# Designing a minibinder for a DUF4384 domain

How does a small helical protein grip a surface that mixes exposed aromatic rings, charged side chains and proline-rich loops? The rings offer nonpolar contact, but covering a nearby charge or backbone group is costly unless the binder replaces the water it displaces. That is the problem posed by this site on a DUF4384 domain-containing protein from Thermaceae.

Target sequence: MRRWFPLALLAVLLSSCFPVGRPGVTVGLRFGFDLSPIITRFEPDRGRGASYLVGESVRFVVSLTRAGYVTLVGIDPDGVTYEFDRIFLNPGTHLLSGPPGFRYELRPPRGIQRVRAIYTDTPHPTGFIFRGTYSSEGWDQQTSIYIQRSGSRVRDVAETFFYIR

The 87-residue starting binder: NEELKKLLLELYKETIKDFREYPKKHDPTGITGNIPRPYGEKLEEFIKLMKEFGVSDEEIFKFEQFMKIELYKVAEEVKKEKEEEKQ

Structure prediction before any mutation:
């Protein structure tokens, strides 16, 4: 076992390479503000990375530690981005199936469907709606803008994905 | 406020009209089909108007929930109309 030997070397690397030590999790650098651990679970009902057919409906399991507003934003396989729901939720685990009387029905394009859940403690931050086609970096920037304009003091972001076949 | 109610009604009628026309020209895509795209632009107009009249964020959120359901109903009506025309 060699885990104990790199400890001193790792400590030096961490002190000189702090932004690299936790990929994609330097909260202040990624979004420009701190995140709170509010969303403890966010996944499609068949599990992260599961497959769905065009025409089927997806549901989302989401768990919150605190009541608040959850905004659901999708990045389609072709990069098209949009908000598709915004919901007030109490603490606990919820199964989100769509607005009353409706379902999150899946349509083309086929491929990897990414979804982001954005928690805010304010009901409606700005009226700003995700739209357009974004790279991964662009999507992070749009999320940061949305949260900053919300005026929310407690905020969190979680991501999941599934395949549309 | 009567002025706000009048402006909201006018914007609502425009929104329903635009929302009925959008899916006639575009195939449904993404999660929930085409519903989110035409809704977003009009929602921004509603929110701006309500904020100018001092409506609270909580009441604006309730209005968003109402509009969401209304537009989903319209989308279902258009879908059924298109299916009936092809039958």
């Amino acid at each position: 076992m060699r885990r104990w030997f790199p400890l001193a070397l790792l400590a030096v690397l961490l002190s000189s390479c702090f932004p690299v030590g936790r990929p994609g999790v330097t909260v202040g650098l990624r979004f420009g503000f701190d995140l709170s651990p509010i969303i403890t679970r966010f996944e499609p009902d068949r599990g992260r990375g599961a497959s769905y057919l065009v025409g089927e409906s997806v549901r989302f399991v989401v768990s919150l530690t605190r009541a608040g507003y959850v905004t659901l934003v999708g990045i389609d396989p072709d990069g098209v981005t949009y908000e598709f729901d915004r919901i007030f939720l109490n603490p606990g685990t919820h199964l989100l199936s769509g607005p009353p009387g409706f379902r999150y029905e899946l349509r083309p394009p086929r491929g990897i469907q990414r979804v982001r859940a954005i928690y805010t403690d304010t009901p409606h931050p700005t009226g700003f709606i995700f739209r357009g086609t974004y790279s991964s970096e662009g999507w992070d920037q749009q999320t940061s803008i949305y949260i900053q304009r919300s005026g929310s003091r407690v905020r969190d972001v979680a991501e999941t994905f599934f395949y549309i076949r | 406020n009567e002025e706000l109610k009048k402006l909201l009604l006018e914007l609502y009628k425009e929104t329903i009209k635009d929302f009925r026309e959008y899916p006639k020209k575009h195939d449904p895509t993404g999660i929930t089909g085409n519903i989110p795209r035409p809704y977003g632009e009009k929602l921004e107009e509603f929110i701006k108007l309500m904020k100018e009249f001092g409506v609270s964020d909580e009441e604006i959120f309730k209005f968003e929930q109402f509009m969401k359901i209304e537009l989903y109903k319209v989308a279902e009506e258009v879908k059924k109309e298109k299916e009936e025309e092809k039958q």

Every structure and outcome here comes from computation, and none has been measured. Each candidate makes one or more swaps in the working design, the best binder so far, and is compared with it.

## The helical faces

Q: Binder Phe61 rests against target Tyr69, Arg86, Ile87, Phe88 and Pro123, and Glu64 pairs with target Arg86. Binder Ile69 and Tyr72 cover the target's Pro99 loop. What follows from phenylalanine 61 to lysine, glutamate 64 to aspartate, isoleucine 69 to lysine and tyrosine 72 to arginine?

A: The set is predicted to destabilize the complex severely, and no reliable pose emerges. Putting charges on largely nonpolar patches is a likely cause, though no single swap can be blamed.

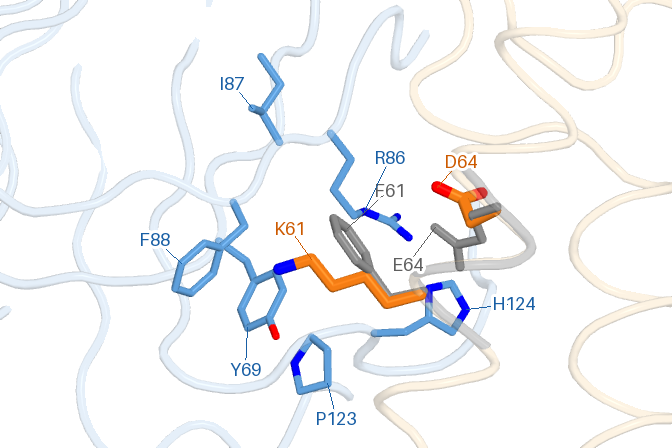
Phenylalanine 61 to lysine and glutamate 64 to aspartate, overlaid on the earlier pose near target Tyr69, Arg86 and Phe88, with old side chains gray, new ones orange and target residues blue. Only one of the repeated predictions is pictured each time, with dashes for its possible hydrogen bonds; the text follows the consensus of the predictions, so the two can differ.

Q: Binder Glu41 lies against target Arg131, while Pro38 and Leu43 have no lasting target contact. How do proline 38 to arginine, glutamate 41 to aspartate and leucine 43 to arginine fare?

A: They are predicted to stabilize the complex and enter the working design. Asp41 forms a salt bridge with target Arg131. Arg43 forms another with target Glu83 and touches Ile129, despite sitting near the like charge of Arg86. Arg38 finds no steady partner, so the new charge pairs plausibly explain the gain.

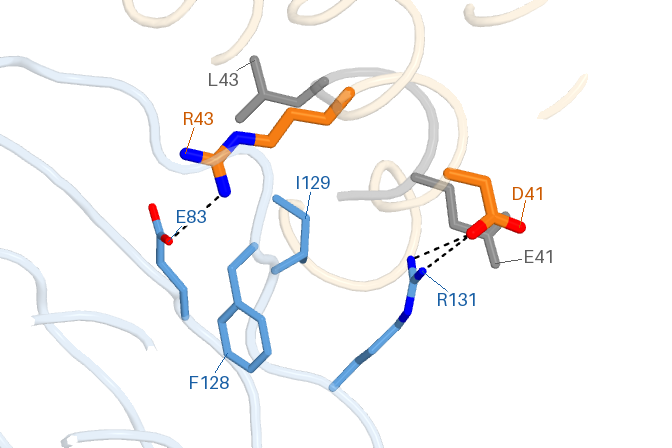
Leucine 43 to arginine and glutamate 41 to aspartate, with target Glu83, Ile129 and Arg131.

Q: Binder Arg37 leans on target Val80, Tyr82 and Arg131, whereas Leu7, Pro23 and Asp27 make no steady contact. What about leucine 7 to lysine, proline 23 to aspartate, aspartate 27 to glutamate and arginine 37 to glycine?

A: All four are carried forward, since together they are predicted to stabilize the complex. Gly37 only grazes the target, and binder Pro28 gains a hydrogen bond involving backbone with target Arg107. Removing a positive charge beside target Arg131 may help, but the three other swaps could also matter.

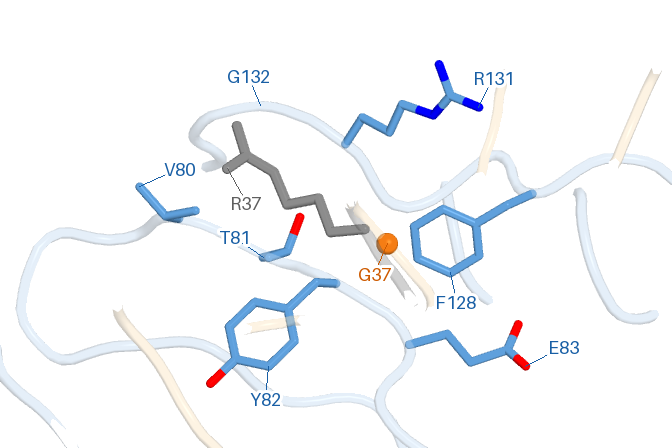
Arginine 37 to glycine, with target Val80, Tyr82, Glu83 and Arg131.

## The binder's loop and the contacts around it

Q: Loop residue Ile31 nestles among target Tyr82, Phe84, Tyr104 and Gln113. On the third helix, Asp57 touches target Pro125, while Phe61 and Tyr72 hold their original patches. What comes of isoleucine 31 to methionine, aspartate 57 to threonine, phenylalanine 61 to tyrosine and tyrosine 72 to methionine?

A: These conservative-looking swaps are predicted to destabilize the complex greatly. Met31 reaches additional residues, but the backbone hydrogen bonds from binder Gly30 to target Pro108 and binder Thr32 to target Glu105 give way to others. Tyr61 also loses target Arg86, Ile87 and Pro123. Either disturbance could outweigh the added contacts.

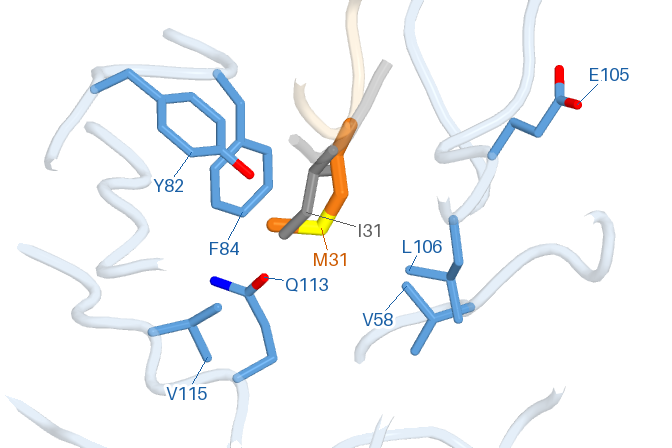
Isoleucine 31 to methionine, with target Tyr82, Phe84, Leu106 and Gln113.

Q: Binder Lys79, late in the third helix, forms a salt bridge with target Glu105. What does lysine 79 to glutamate do?

A: The reversal is predicted to leave stability about the same, so the working design keeps lysine. Glu79 pairs with target Arg107 instead, apparently trading one salt bridge for a comparable one.

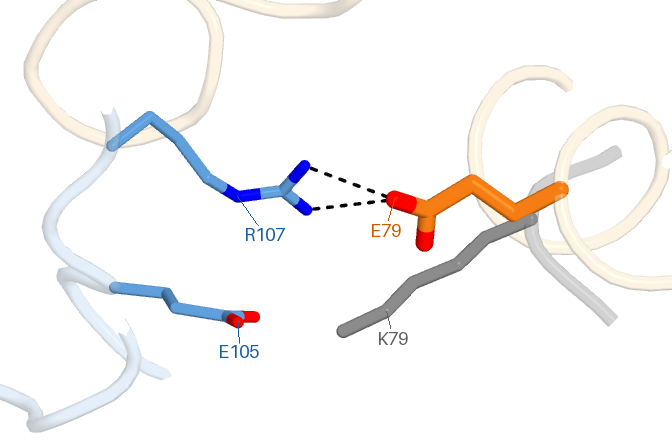
Lysine 79 to glutamate, with target Glu105 and Arg107.

Q: Near the start of the second helix, binder Pro36 sits against target Phe84. How does proline 36 to leucine compare?

A: Leucine is predicted to stabilize the complex and joins the working design. It touches the same ring, while binder Asp57 gains a hydrogen bond to target His124 and binder Tyr72 gains one to the backbone of target Phe84. Leucine may fit the ring better and let the helices settle.

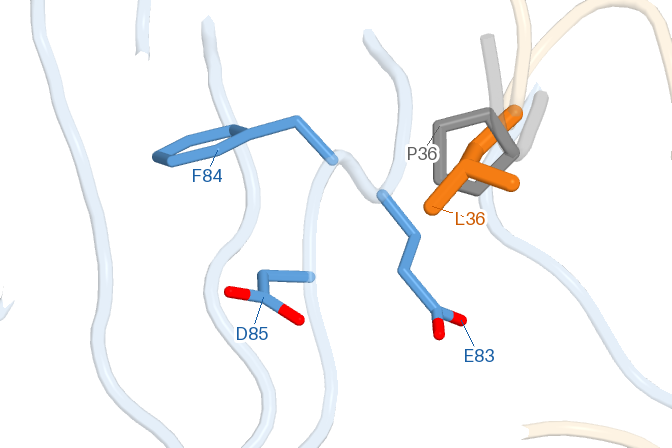
Proline 36 to leucine, with target Glu83, Phe84 and Asp85.

Q: Binder Gly30 makes a backbone hydrogen bond with target Pro108. What is the effect of glycine 30 to leucine?

A: This one swap is predicted to destabilize the complex drastically, leaving no dependable pose. The loop probably needs glycine's small size or its unusual backbone freedom.

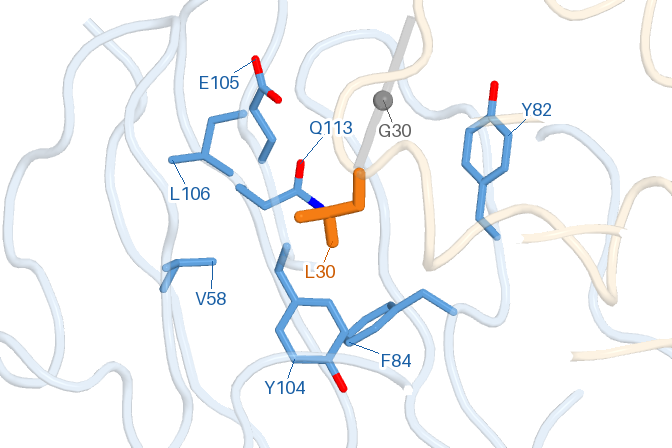
Glycine 30 to leucine, with target Tyr82, Tyr104, Leu106 and Gln113.

Q: Binder Tyr72 covers target Pro99 and Phe102 and bonds to the backbone of Phe84. What happens with tyrosine 72 to valine?

A: Valine is predicted to destabilize the complex. It keeps only target Phe102, presumably because it lacks both the reach of the ring and the hydroxyl.

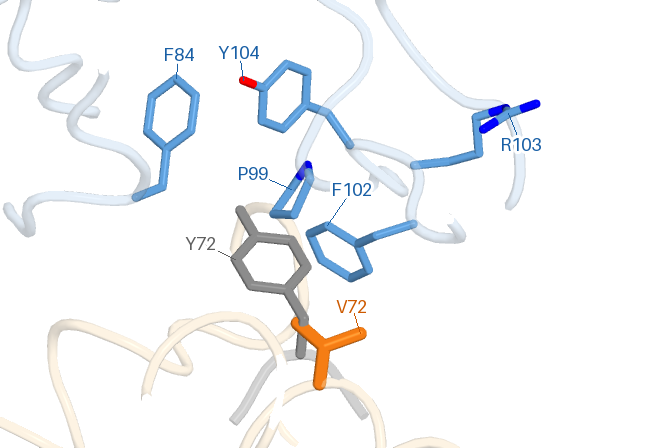
Tyrosine 72 to valine, with target Phe84, Pro99 and Phe102.

Q: In the loop, binder Gly33 just brushes target Arg107. How about glycine 33 to tyrosine?

A: The larger residue is predicted to destabilize the complex. Tyr33 bonds to target Glu105 and lies against Arg107, but binder Thr29 loses target Pro108. The new contacts may come at the cost of the loop's shape.

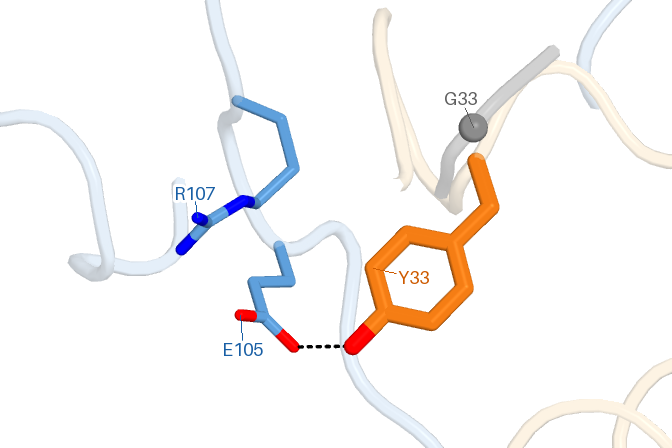
Glycine 33 to tyrosine, with target Glu105 and Arg107.

## Edges and anchors of the interface

Q: Binder Asn34 touches target Tyr82, and Glu44 touches target Gly127. Binder Asp57 lies along target Pro123 to Pro125, bonding to His124. What results from asparagine 34 to phenylalanine, glutamate 44 to methionine and aspartate 57 to valine?

A: The trio is predicted to destabilize the complex. Phe34 adds target Val80 and Met44 adds target Ile129, but Val57 retains only Pro123. The extra nonpolar contact may not repay the lost hydrogen bond.

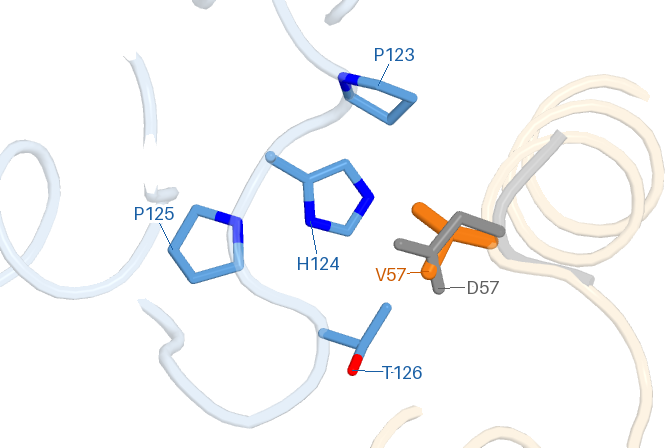
Aspartate 57 to valine, with target Pro123, His124 and Pro125.

Q: Binder Pro28, early in the loop, has only glancing contact with target Arg107. What does proline 28 to tyrosine bring?

A: It is predicted to destabilize the complex. Tyr28 merely skims target Arg107 and Pro108, while binder Thr29 and Asp57 lose target Pro108 and His124, respectively. Proline's rigidity may help position the loop.

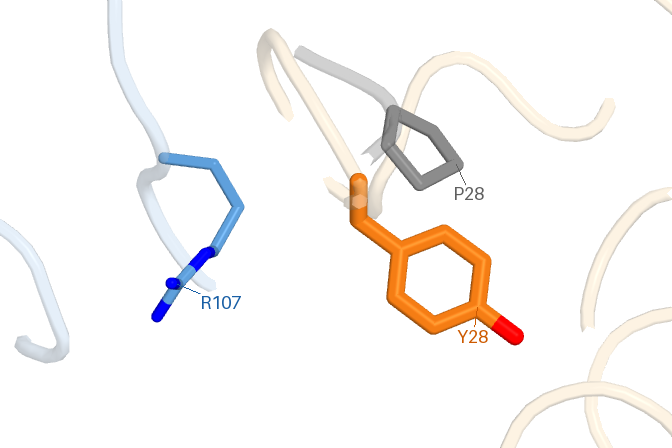
Proline 28 to tyrosine, with target Arg107.

Q: Binder Lys68 pairs with target Asp85, bonds to the Arg86 backbone and touches Pro99. Binder Ile47 rests on target Pro125, which Lys51 grazes. How do isoleucine 47 to threonine, lysine 51 to threonine and lysine 68 to tryptophan perform?

A: Together they are predicted to destabilize the complex. Trp68 lies against target Arg86 without either of lysine's polar bonds, a plausible cost. Thr47 shifts to target Thr126, and Thr51 loses contact.

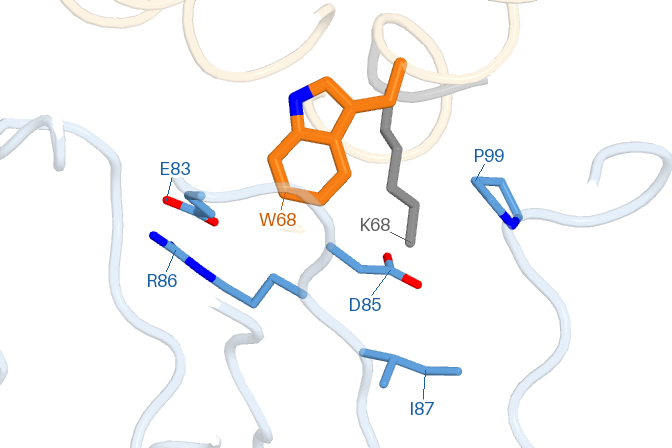
Lysine 68 to tryptophan, with target Asp85, Arg86 and Pro99.

Q: Binder Ile31 sits in its aromatic niche, and Thr32 makes a backbone bond with target Glu105. Binder Asp41 and Lys79 pair with target Arg131 and Glu105. What about isoleucine 31 to valine, threonine 32 to proline, aspartate 41 to glutamate and lysine 79 to leucine?

A: This candidate is predicted to destabilize the complex sharply, and its placement is uncertain. Proline has no backbone NH to donate and valine fills less space, so the loop is a likely source of trouble.

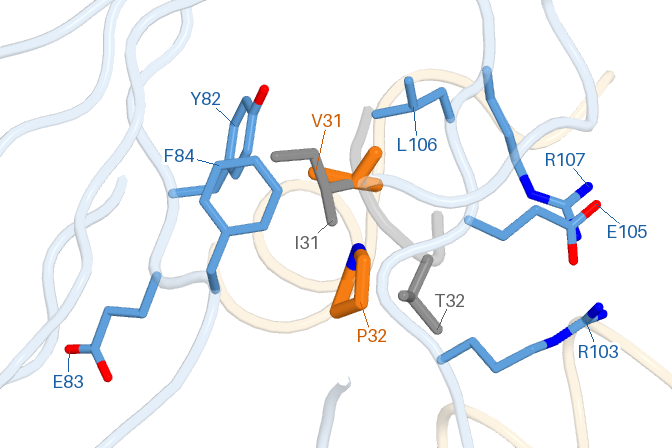
Isoleucine 31 to valine and threonine 32 to proline, with target Tyr82, Phe84 and Glu105.

Q: Binder Asn34 and Leu36 touch target Tyr82 and Phe84, while binder Lys73 and Glu76 flank target Phe102. What follows from asparagine 34 to threonine, leucine 36 to phenylalanine, lysine 73 to leucine and glutamate 76 to aspartate?

A: The combination is predicted to destabilize the complex, although all four positions keep their partners. Phe36 also reaches target Glu83, and binder Tyr72 loses its bond to the target's Phe84 backbone, perhaps through crowding.

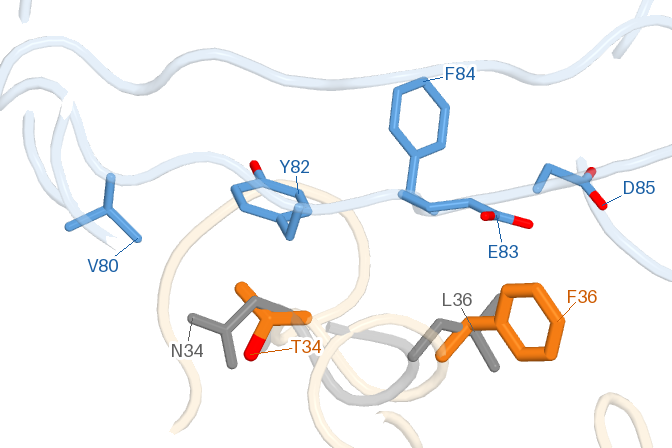
Leucine 36 to phenylalanine and asparagine 34 to threonine, with target Tyr82, Glu83 and Phe84.

Q: Binder Leu36, Glu64 and Glu76 meet target Phe84, Arg86 and Phe102, respectively. How do leucine 36 to alanine, glutamate 64 to proline and glutamate 76 to valine fare?

A: No convincing pose forms, and the set is predicted to destabilize the complex heavily. Proline removes a charge partner and may kink the third helix, while alanine offers the target's ring little surface.

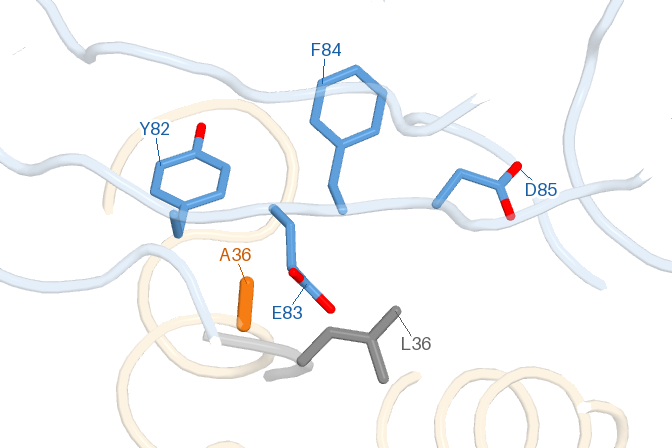
Leucine 36 to alanine, with target Tyr82, Glu83 and Phe84.

Q: Binder Thr32 bonds to the target's Glu105 backbone, Leu36 covers target Phe84, and Glu58 skims target Pro123. What comes of threonine 32 to glutamate, leucine 36 to glutamine and glutamate 58 to aspartate?

A: These swaps are predicted to destabilize the complex. Glu32 keeps the backbone bond and adds others, and Gln36 still touches target Phe84, but binder Asp57 loses target His124. A polar amide may suit the ring less well than leucine does.

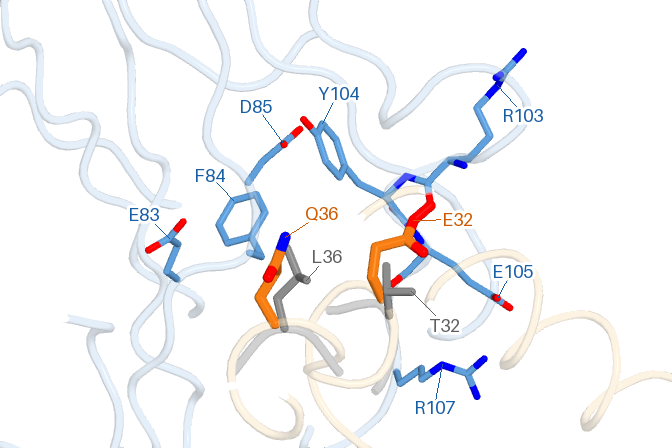
Threonine 32 to glutamate and leucine 36 to glutamine, with target Phe84, Tyr104 and Glu105.

Q: Binder Ile31, Asn34 and Leu36 gather around target Tyr82 and Phe84. What happens with isoleucine 31 to phenylalanine, asparagine 34 to valine and leucine 36 to phenylalanine?

A: They are predicted to destabilize the complex profoundly, with no trustworthy pose. Two added rings may overfill the space. An earlier candidate with Phe36 still docks, which casts suspicion on Phe31 without isolating it.

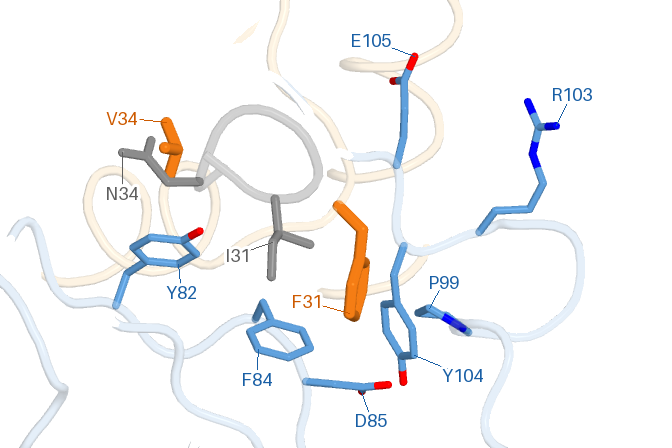
Isoleucine 31 to phenylalanine and asparagine 34 to valine, overlaid on the earlier pose near target Tyr82, Phe84 and Tyr104.

Q: Binder Asp41, Asp57, Lys68 and Tyr72 make polar bonds with target Arg131, His124, Asp85 and the Phe84 backbone, respectively. What about aspartate 41 to glutamate, aspartate 57 to glutamate, lysine 68 to tyrosine and tyrosine 72 to arginine?

A: The group is predicted to destabilize the complex substantially. Glu41 scarcely meets target Arg131, and Glu57 moves to target Thr126. Tyr68 and Arg72 find new backbone partners in target Phe84 and Arg103, but these probably cannot replace the salt bridges lost at 41 and 68.

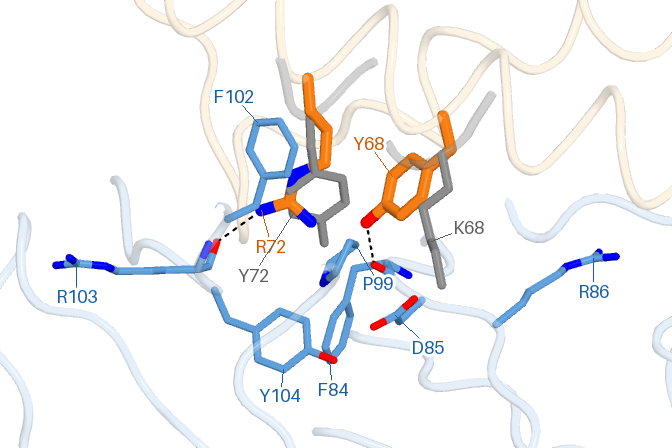
Tyrosine 72 to arginine and lysine 68 to tyrosine, with target Phe84, Asp85, Pro99 and Arg103.

## What this target asks of a binder

The best design combines the three sets of swaps carried forward. It has a confidently modelled interface and is predicted to form a far more stable complex than the starting binder.

Final sequence: NEELKKKLLELYKETIKDFREYDKKHEPTGITGNILGRYGDKREEFIKLMKEFGVSDEEIFKFEQFMKIELYKVAEEVKKEKEEEKQ

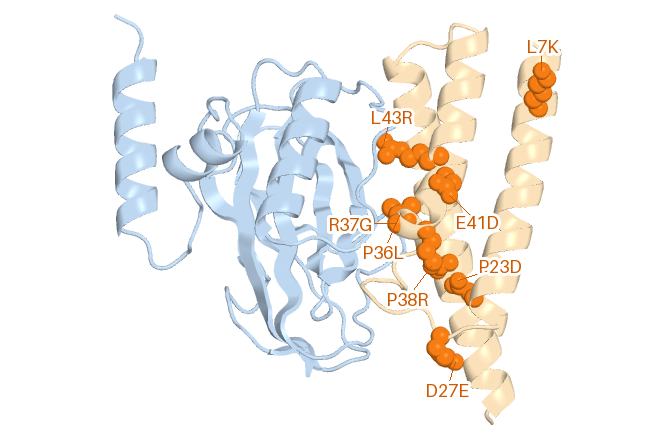
The final complex, with the target pale blue, the binder pale orange and side chains that differ from the start as orange spheres.

The predictions favor a compact binder loop, with Pro28, Gly30 and Gly33 retained and Thr32 free to pair with the target's backbone. They favor leucine at 36 against target Phe84, and tyrosine at 72 to cover target Pro99 and Phe102 while making a hydrogen bond. Binder Ile31, among target Tyr82, Phe84 and Tyr104, and Phe61, near target Tyr69 and Phe88, look like nonpolar anchors, though both are only ever swapped alongside other residues.

Around these, the models favor matched polar partners: binder Asp41 with target Arg131, Arg43 with Glu83, Asp57 with His124, Glu64 with Arg86 and Lys68 with Asp85. That evidence also comes from grouped swaps. Binder position 79 accepts either lysine or glutamate.

The predictions argue against bulk at binder positions 28, 30 and 33 and against shrinking Tyr72 to valine. More tentatively, they discourage proline at 32 or 64, charges on the nonpolar anchors, and giving up a matched polar bond for extra hydrophobic contact.